# Substitutions in a minibinder against a GspE N-terminal domain-containing protein

The target was a bacterial type II secretion system protein GspE N-terminal domain-containing protein.

Target sequence (possibly a single domain): MMSEQIGRILIRKKIISEADLKAAMERQQQEPGKYLGQILCEMGFPQSRIVRAIFSNNKRKRIGEILVDRGALAQETLDEYLLEQQALKKKGVYVPLGTLLVQRKIVSGENYLSALSAHFSMPVVSLVDCRASAALQRQIGEAFAARNRIVVLKSSPRQLTVAVAQPDPVVFEQLEKAMPKGKSILFCLAPPAAIESCLDRVYDPFNKNSLLY

Starting minibinder sequence: SKEELKALLDDKEFLKLLGEDPELMMEFVDAVAEETGYDEEDDDEFEEMVFRKVLKVAEEEAQ

Here is the predicted structure of the unmutated complex.
């Protein structure tokens, strides 16, 4: 269901062909733990284009409606927090709805992240065993990684795996354009607090990768 | 109005805001489509142009 829906979106937006979708779905039957979007990225389709197509298709379907559809949020609760978001906006304070719902403990961070993962066809990664280092961060530029809250999890000649807090097609395309020919990027979702903790450990002057102390 | 919306596309600070919030970017694209009566194909071309302008501003800030 989810894979066919995303495939239809991508065909309607002219990102993939019917043949591309058929090939990706056949691969998915052999790897059922992968989202269709992950398989398409392995086939050479940039994740920034996939994420953009999903955003464009859902321009009237916000994260709150996705959460209601998944049973993680009641409609009347969504309506209440939309009014609060609007009131904050009139005071010059903009808080994304998902952030507000998680901050107020209306939706768990885990359920919010699961909804983003399923909706944008992106895997979730645990950062408990994060092995980020300054050397890994240099694969994408330490300043760029710090500014955009990106943690590089691993690098091989053919693939870079990174963790991000949210789908961000502008940042994704900037990074994709910077990669050498033949090297793909897999973008994984992780909790924002975990990403921040990981970045803090990488640049802590008492970190084991710094021998100055 | 359409002229006011087009003027925002030359506003670097506005484009920077759109780059930080993909949902806001899509709201802006939708608002222009409603004002102009775009069909689906015109809407896609406008969306791509907005994205390219936003990306250019983001790339300039990375330097």
């Amino acid at each position: 269901m989810m894979s066919e829906q995303i495939g239809r979106i991508l065909i309607r937006k002219k990102i993939i062909s019917e043949a591309d979708l058929k090939a990706a779905m056949e691969r998915q039957q052999q790897e059922p733990g992968k989202y269709l979007g992950q398989i398409l990225c392995e086939m050479g389709f940039p994740q920034s284009r996939i994420v953009r197509a999903i955003f464009s298709n859902n321009k009237r379907k916000r994260i709150g409606e996705i959460l209601v559809d998944r049973g993680a949020l009641a409609q009347e609760t969504l309506d209440e927090y939309l009014l609060e978001q609007q009131a904050l906006k009139k005071k010059g304070v903009y808080v994304p709805l998902g952030t507000l719902l998680v901050q107020r403990k209306i939706v768990s961070g885990e359920n919010y992240l699961s909804a983003l993962s399923a909706h944008f066809s992106m895997p979730v990664v645990s950062l408990v065993d994060c092995r980020a280092s300054a050397a890994l961060q240099r694969q994408i530029g330490e300043a760029f990684a710090a500014r955009n809250r990106i943690v590089v999890l691993k690098s091989s000649p053919r693939q870079l795996t990174v963790a991000v807090a949210q789908p961000d097609p502008v940042v994704f395309e900037q990074l994709e354009k910077a990669m050498p020919k033949g090297k793909s990027i897999l973008f994984c979702l992780a909790p924002p607090a975990a990403i921040e903790s990981c970045l803090d450990r990488v640049y802590d002057p008492f970190n084991k990768n710094s021998l100055l102390y | 109005s359409k002229e006011e919306l087009k003027a925002l596309l030359d506003d670097k600070e506005f484009l920077k805001l759109l780059g930080e919030d993909p949902e806001l970017m899509m709201e802006f694209v939708d608002a222009v489509a409603e004002e102009t009566g775009y069909d689906e194909e015109d809407d896609d071309e406008f969306e791509e142009m907005v994205f390219r302008k936003v990306l250019k501003v983001a790339e300039e800030e990375a330097q």

All structures and binding outcomes reported here came from computation, and none was measured experimentally.

## Round 1. Methionine 26 to glutamate

Changing binder methionine 26 to glutamate was predicted to be neutral, and the starting design remained the incumbent. Met26, in helix 3, lay against target Phe55 and Lys59. Glu26 lay against target Phe55 and Ser56, while binder Glu23 settled onto target Arg62. The methylene groups of glutamate may have replaced enough of methionine's nonpolar surface to make the exchange tolerable.

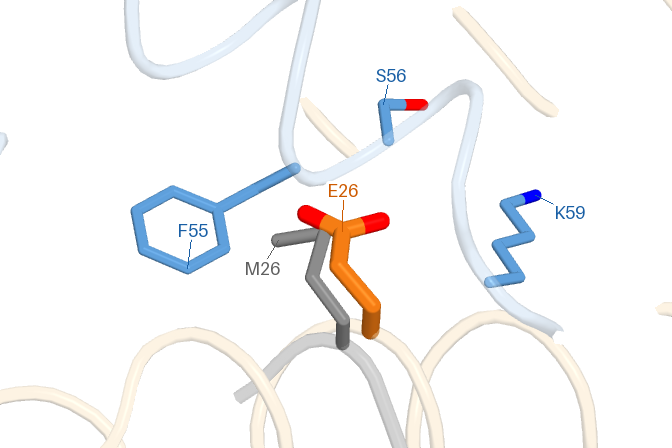
Methionine 26 (gray, old) to glutamate (orange, new), with target Phe55, Ser56 and Lys59 in blue. Throughout, dashed lines are the polar contacts of just the one model drawn; the text counts only contacts that most of the models share.

## Round 2. Positions 23, 51 and 52

A variant combining glutamate 23 to glutamine, phenylalanine 51 to aspartate and arginine 52 to asparagine ranked far worse than the incumbent and was discarded. Binder Glu23 had only grazed target Phe55, Arg62 and Ile63. In helix 4, binder Phe51 had nestled against target Arg52, Pro169, Val170 and Glu173, and binder Arg52 had formed a salt bridge with that same glutamate. The variant could not be placed reliably. Aspartate plausibly suited the partly nonpolar patch poorly, but its effect was not isolated.

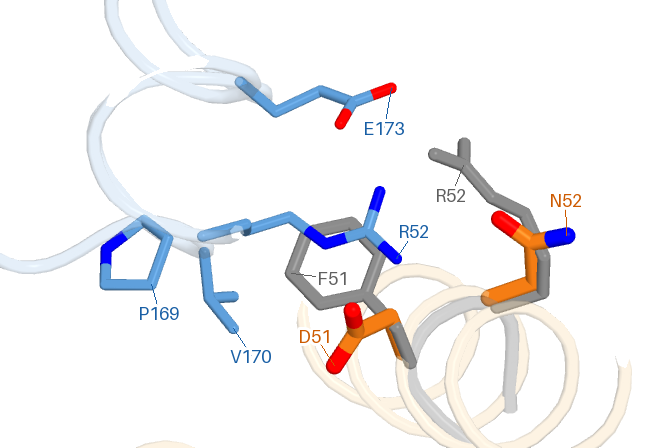
Phenylalanine 51 to aspartate and arginine 52 to asparagine, overlaid on the earlier pose, with target Arg52, Pro169, Val170 and Glu173.

## Round 3. Phenylalanine 51 to lysine

Predicted binding was far weaker after the single substitution of phenylalanine 51 to lysine, so the incumbent stood. No dependable binding arrangement emerged. Lysine could in principle pair with target Glu173, but it probably failed to cover target Pro169 and Val170 as the ring had, and it may have been repelled by target Arg52.

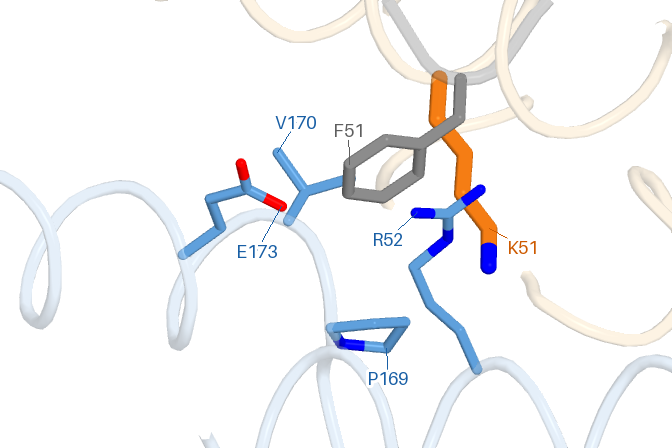
Phenylalanine 51 to lysine, overlaid on the earlier pose, with target Arg52, Pro169, Val170 and Glu173.

## Round 4. Positions 26, 52 and 58

Together, methionine 26 to glutamate, arginine 52 to glutamate and alanine 58 to glycine were predicted to be strongly deleterious and were dropped. The variant's position on the target was uncertain. Binder Arg52 had paired with target Glu173 despite lying near the like-charged target Arg52, so reversing its charge could have relieved one repulsion while creating another. Binder Ala58 had brushed target Val170 and Gln174, and glycine there may have loosened helix 4. Because Glu26 alone had been neutral, the other substitutions were the likelier causes.

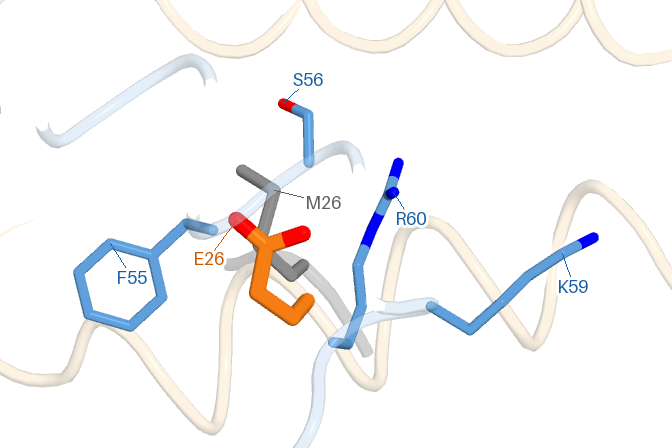
Methionine 26 to glutamate, with target Phe55, Ser56, Lys59 and Arg60.

## Round 5. Phenylalanine 51 to leucine

With phenylalanine 51 changed to leucine, the design scored far below the incumbent and was rejected. The model found no convincing placement, even though the side chain remained nonpolar. Hydrophobicity alone therefore seemed insufficient: spanning target Arg52, Pro169, Val170 and Glu173 may have required the size or flat face of the ring.

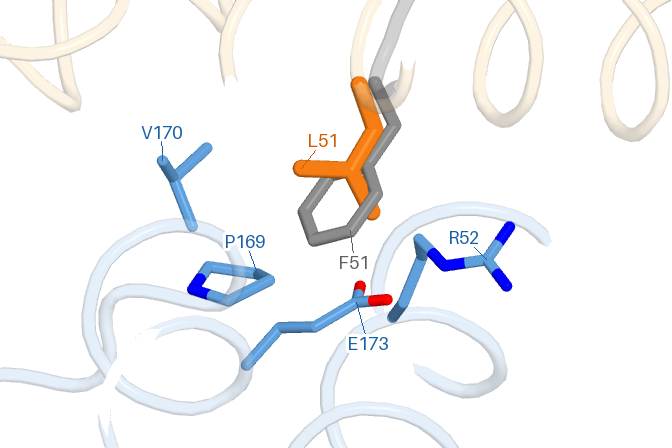
Phenylalanine 51 to leucine, with target Arg52, Pro169, Val170 and Glu173.

## Round 6. Alanine 58 to serine

Changing alanine 58 to serine made the design less likely to bind, by the model, and it was not kept. Both residues made only glancing contact with target Val170 and Gln174, so the contacts did not explain the decline. Serine's lower helix propensity was one possible cause.

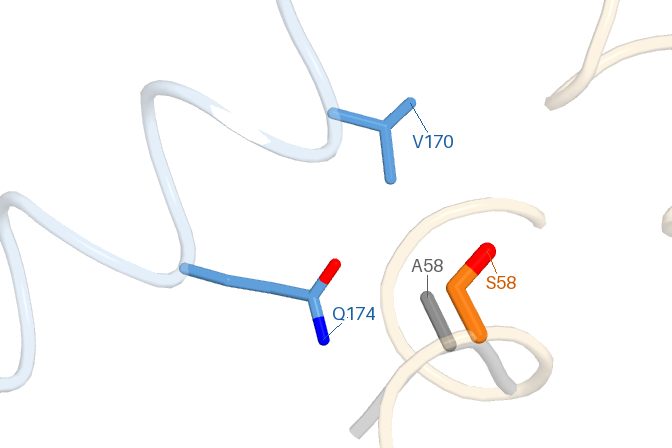
Alanine 58 to serine, with target Val170 and Gln174.

## Round 7. Positions 27, 47 and 51

The combination of glutamate 27 to arginine, glutamate 47 to lysine and phenylalanine 51 to glycine ranked far worse, leaving the incumbent in place. Binder Glu27 had formed a salt bridge with target Arg62, and binder Glu47 had hydrogen-bonded to target Ser56. The variant gave no trustworthy complex. It brought positive charges toward a basic surface and also removed the Phe51 ring, so the cost of the charge reversals could not be separated out.

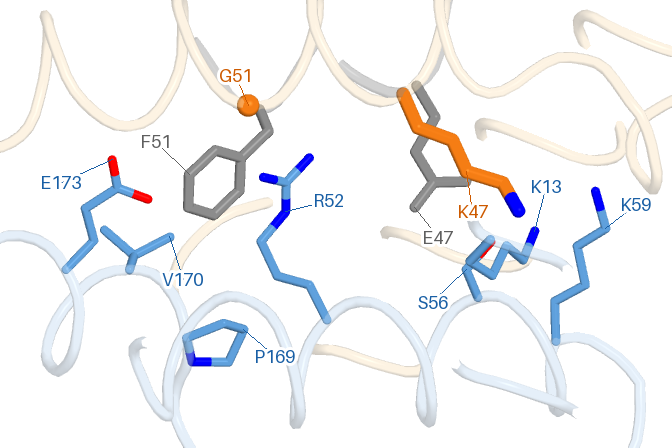
Phenylalanine 51 to glycine and glutamate 47 to lysine, overlaid on the earlier pose, with target residues including Lys13, Arg52, Ser56 and Pro169.

## Round 8. Threonine 36 to alanine

The substitution of threonine 36 to alanine was predicted to be beneficial, and the variant became the incumbent. Neither residue at this helix 3 position touched the target consistently, although binder Glu23 gained packing against target Arg62. Any benefit was presumably indirect, perhaps because alanine favors a helix more than β-branched threonine does.

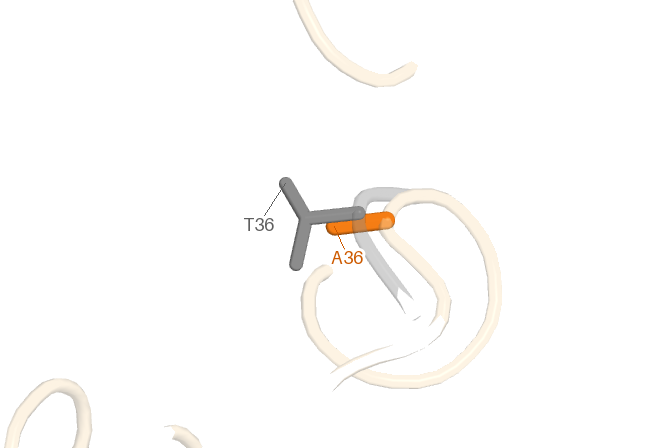
Threonine 36 to alanine, with no target residue near enough to be drawn.

## Round 9. Glycine 19 to alanine

Changing glycine 19 to alanine weakened predicted binding, and the Ala36 incumbent was retained. Both versions of this helix 2 residue skimmed target Asp168 and Val170, and binder Pro22 gained contact with Asp168. These small differences offered no clear reason for the loss.

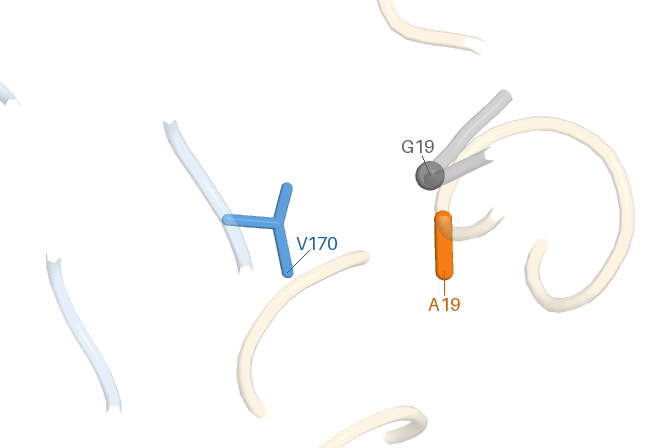
Glycine 19 to alanine, with target Val170.

## Round 10. Phenylalanine 51 to lysine with Ala36

Phenylalanine 51 to lysine, now made in the Ala36 background, scored far below the incumbent and was discarded. As in round 3, no reliable pose was obtained. Ala36 apparently could not compensate for removing the ring from the patch around target Pro169 and Val170.

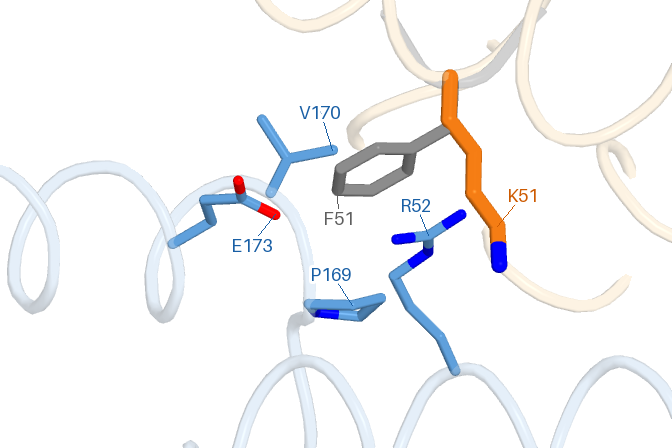
Phenylalanine 51 to lysine, superimposed on the earlier pose, with target Arg52, Pro169, Val170 and Glu173.

## Round 11. Aspartate 43 to glutamate

Predicted binding was stronger after aspartate 43 was changed to glutamate, and Glu43 joined Ala36 in the incumbent. This helix 4 position formed a salt bridge with target Lys59 both before and after, while binder Asp30 gained one with target Arg60. The extra methylene may have let the carboxylate reach Lys59 more comfortably, allowing nearby charges to pair as well.

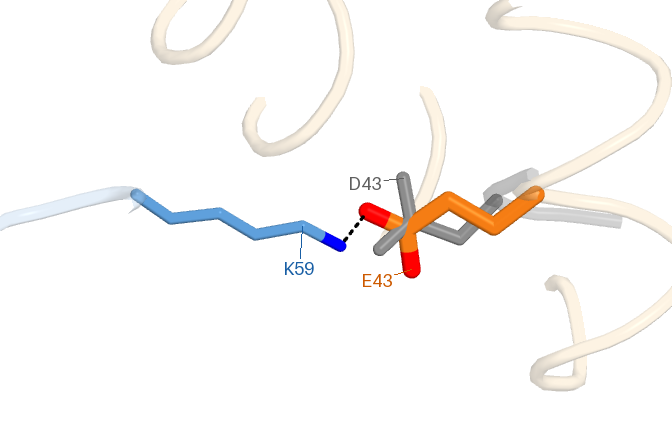
Aspartate 43 to glutamate, with target Lys59.

## Round 12. Glutamate 48 to tryptophan

Glutamate 48 to tryptophan was predicted to be strongly deleterious and was not carried forward. Binder Glu48, in helix 4, had formed a salt bridge with target Arg52, whereas the variant had no well-defined placement. Loss of the charge pair, crowding by the bulky indole, or both could have been responsible.

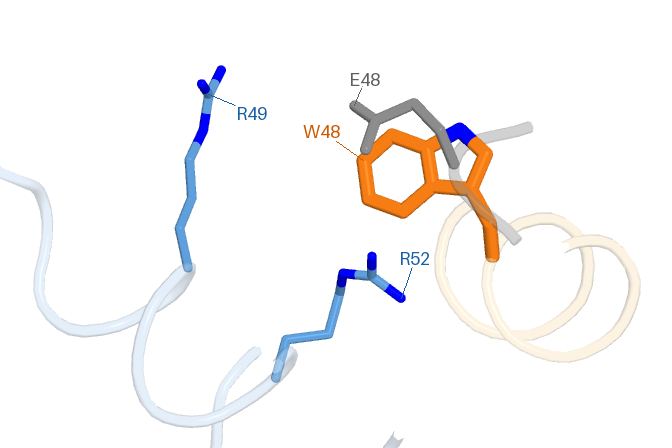
Glutamate 48 to tryptophan, with target Arg49 and Arg52.

## Round 13. Glutamate 47 to aspartate

The glutamate 47 to aspartate variant ranked worse than the incumbent and was set aside. Binder Glu47 had formed a salt bridge with target Lys13 and a hydrogen bond to target Ser56, but Asp47 kept only the latter. Binder Glu23 and Met26 also lost packing against target Phe55, and Glu23 against target Arg62. New contacts from binder Asp21 to target Tyr94, and from binder Glu27 to target Arg62 and Lys89, apparently did not compensate. Aspartate was probably too short to reach both of the original partners.

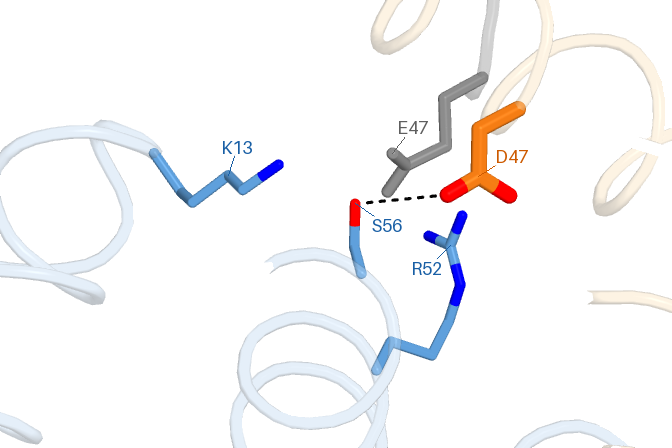
Glutamate 47 to aspartate, with target Lys13, Arg52 and Ser56.

## Round 14. Positions 19, 22 and 34

Combining glycine 19 to alanine, proline 22 to isoleucine and glutamate 34 to lysine made the design more likely to bind, by the model, and all three entered the incumbent. Binder Ala19 still only skimmed target Asp168 and Val170. In helix 3, Ile22 rested on target Phe55 and Pro169 as proline had, while Lys34 lost glutamate's salt bridge to target Arg60 and found no steady partner. Isoleucine may have fitted the nonpolar surface better, especially as Ala19 alone had ranked worse in round 9, but no variant isolated its contribution.

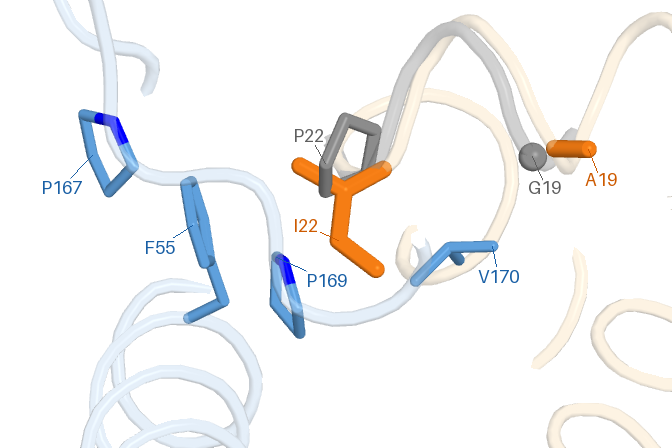
Proline 22 to isoleucine and glycine 19 to alanine, with target Phe55, Pro167, Pro169 and Val170.

## Round 15. Aspartate 30 to tryptophan

Changing aspartate 30 to tryptophan gave far weaker predicted binding, and the incumbent was kept. Binder Asp30, in helix 3, had only lightly touched target Lys59. Trp30 made no lasting contact, and the binder shifted. Its Ile22 left target Phe55 and met Val170, and its Met26 left target Phe55 and Ser56. Binder Asp21 and Glu23 gained salt bridges with target Arg62 and Arg60, respectively. The indole may not have fitted the original arrangement, and the new charge pairs seemed a poor exchange for the lost packing.

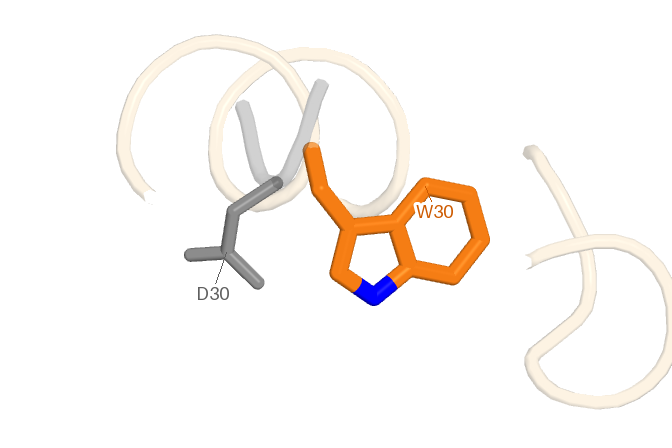
Aspartate 30 to tryptophan, with the old binder overlaid on the new pose and no target residue near enough to be drawn.

## Final design

The best design was the one from round 14, which carried Ala19, Ile22, Lys34, Ala36 and Glu43. It ranked far better than the starting design, and its interface was predicted with confidence.

Final sequence: SKEELKALLDDKEFLKLLAEDIELMMEFVDAVAKEAGYDEEDEDEFEEMVFRKVLKVAEEEAQ

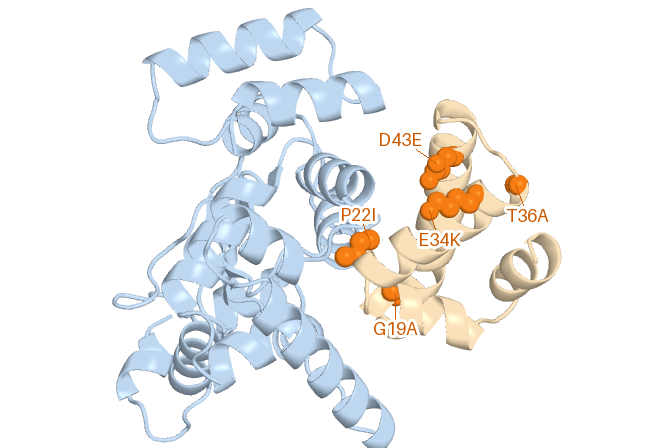
The final complex, with the target in pale blue, the binder in pale orange and side chains that differ from the start as orange spheres.

## What the predictions favored

The predictions favored nonpolar packing bordered by acidic side chains. The clearest preference was for binder Phe51 against target Arg52, Pro169, Val170 and Glu173, where even leucine ranked far worse. Binder Ile22 and Met26 covered target Phe55, although position 26 also tolerated glutamate.

In the final model, binder Glu27 paired with target Arg62, Glu40 with target Arg12, Glu43 with target Lys59, Asp44 with target Lys13, Glu47 and Glu48 with target Arg52, and Glu59 with target Lys177. Binder Arg52 supplied the opposite charge for target Glu173. Reach appeared to matter too, since glutamate ranked above aspartate at both 43 and 47. Away from the interface, alanine was preferred to threonine at 36.

The predictions argued against replacing binder Phe51, shortening Glu47, introducing tryptophan at 30 or 48, or placing serine at 58. Charge reversals at binder positions 27, 47 and 52 occurred only in variants that ranked far worse, but none was tested alone.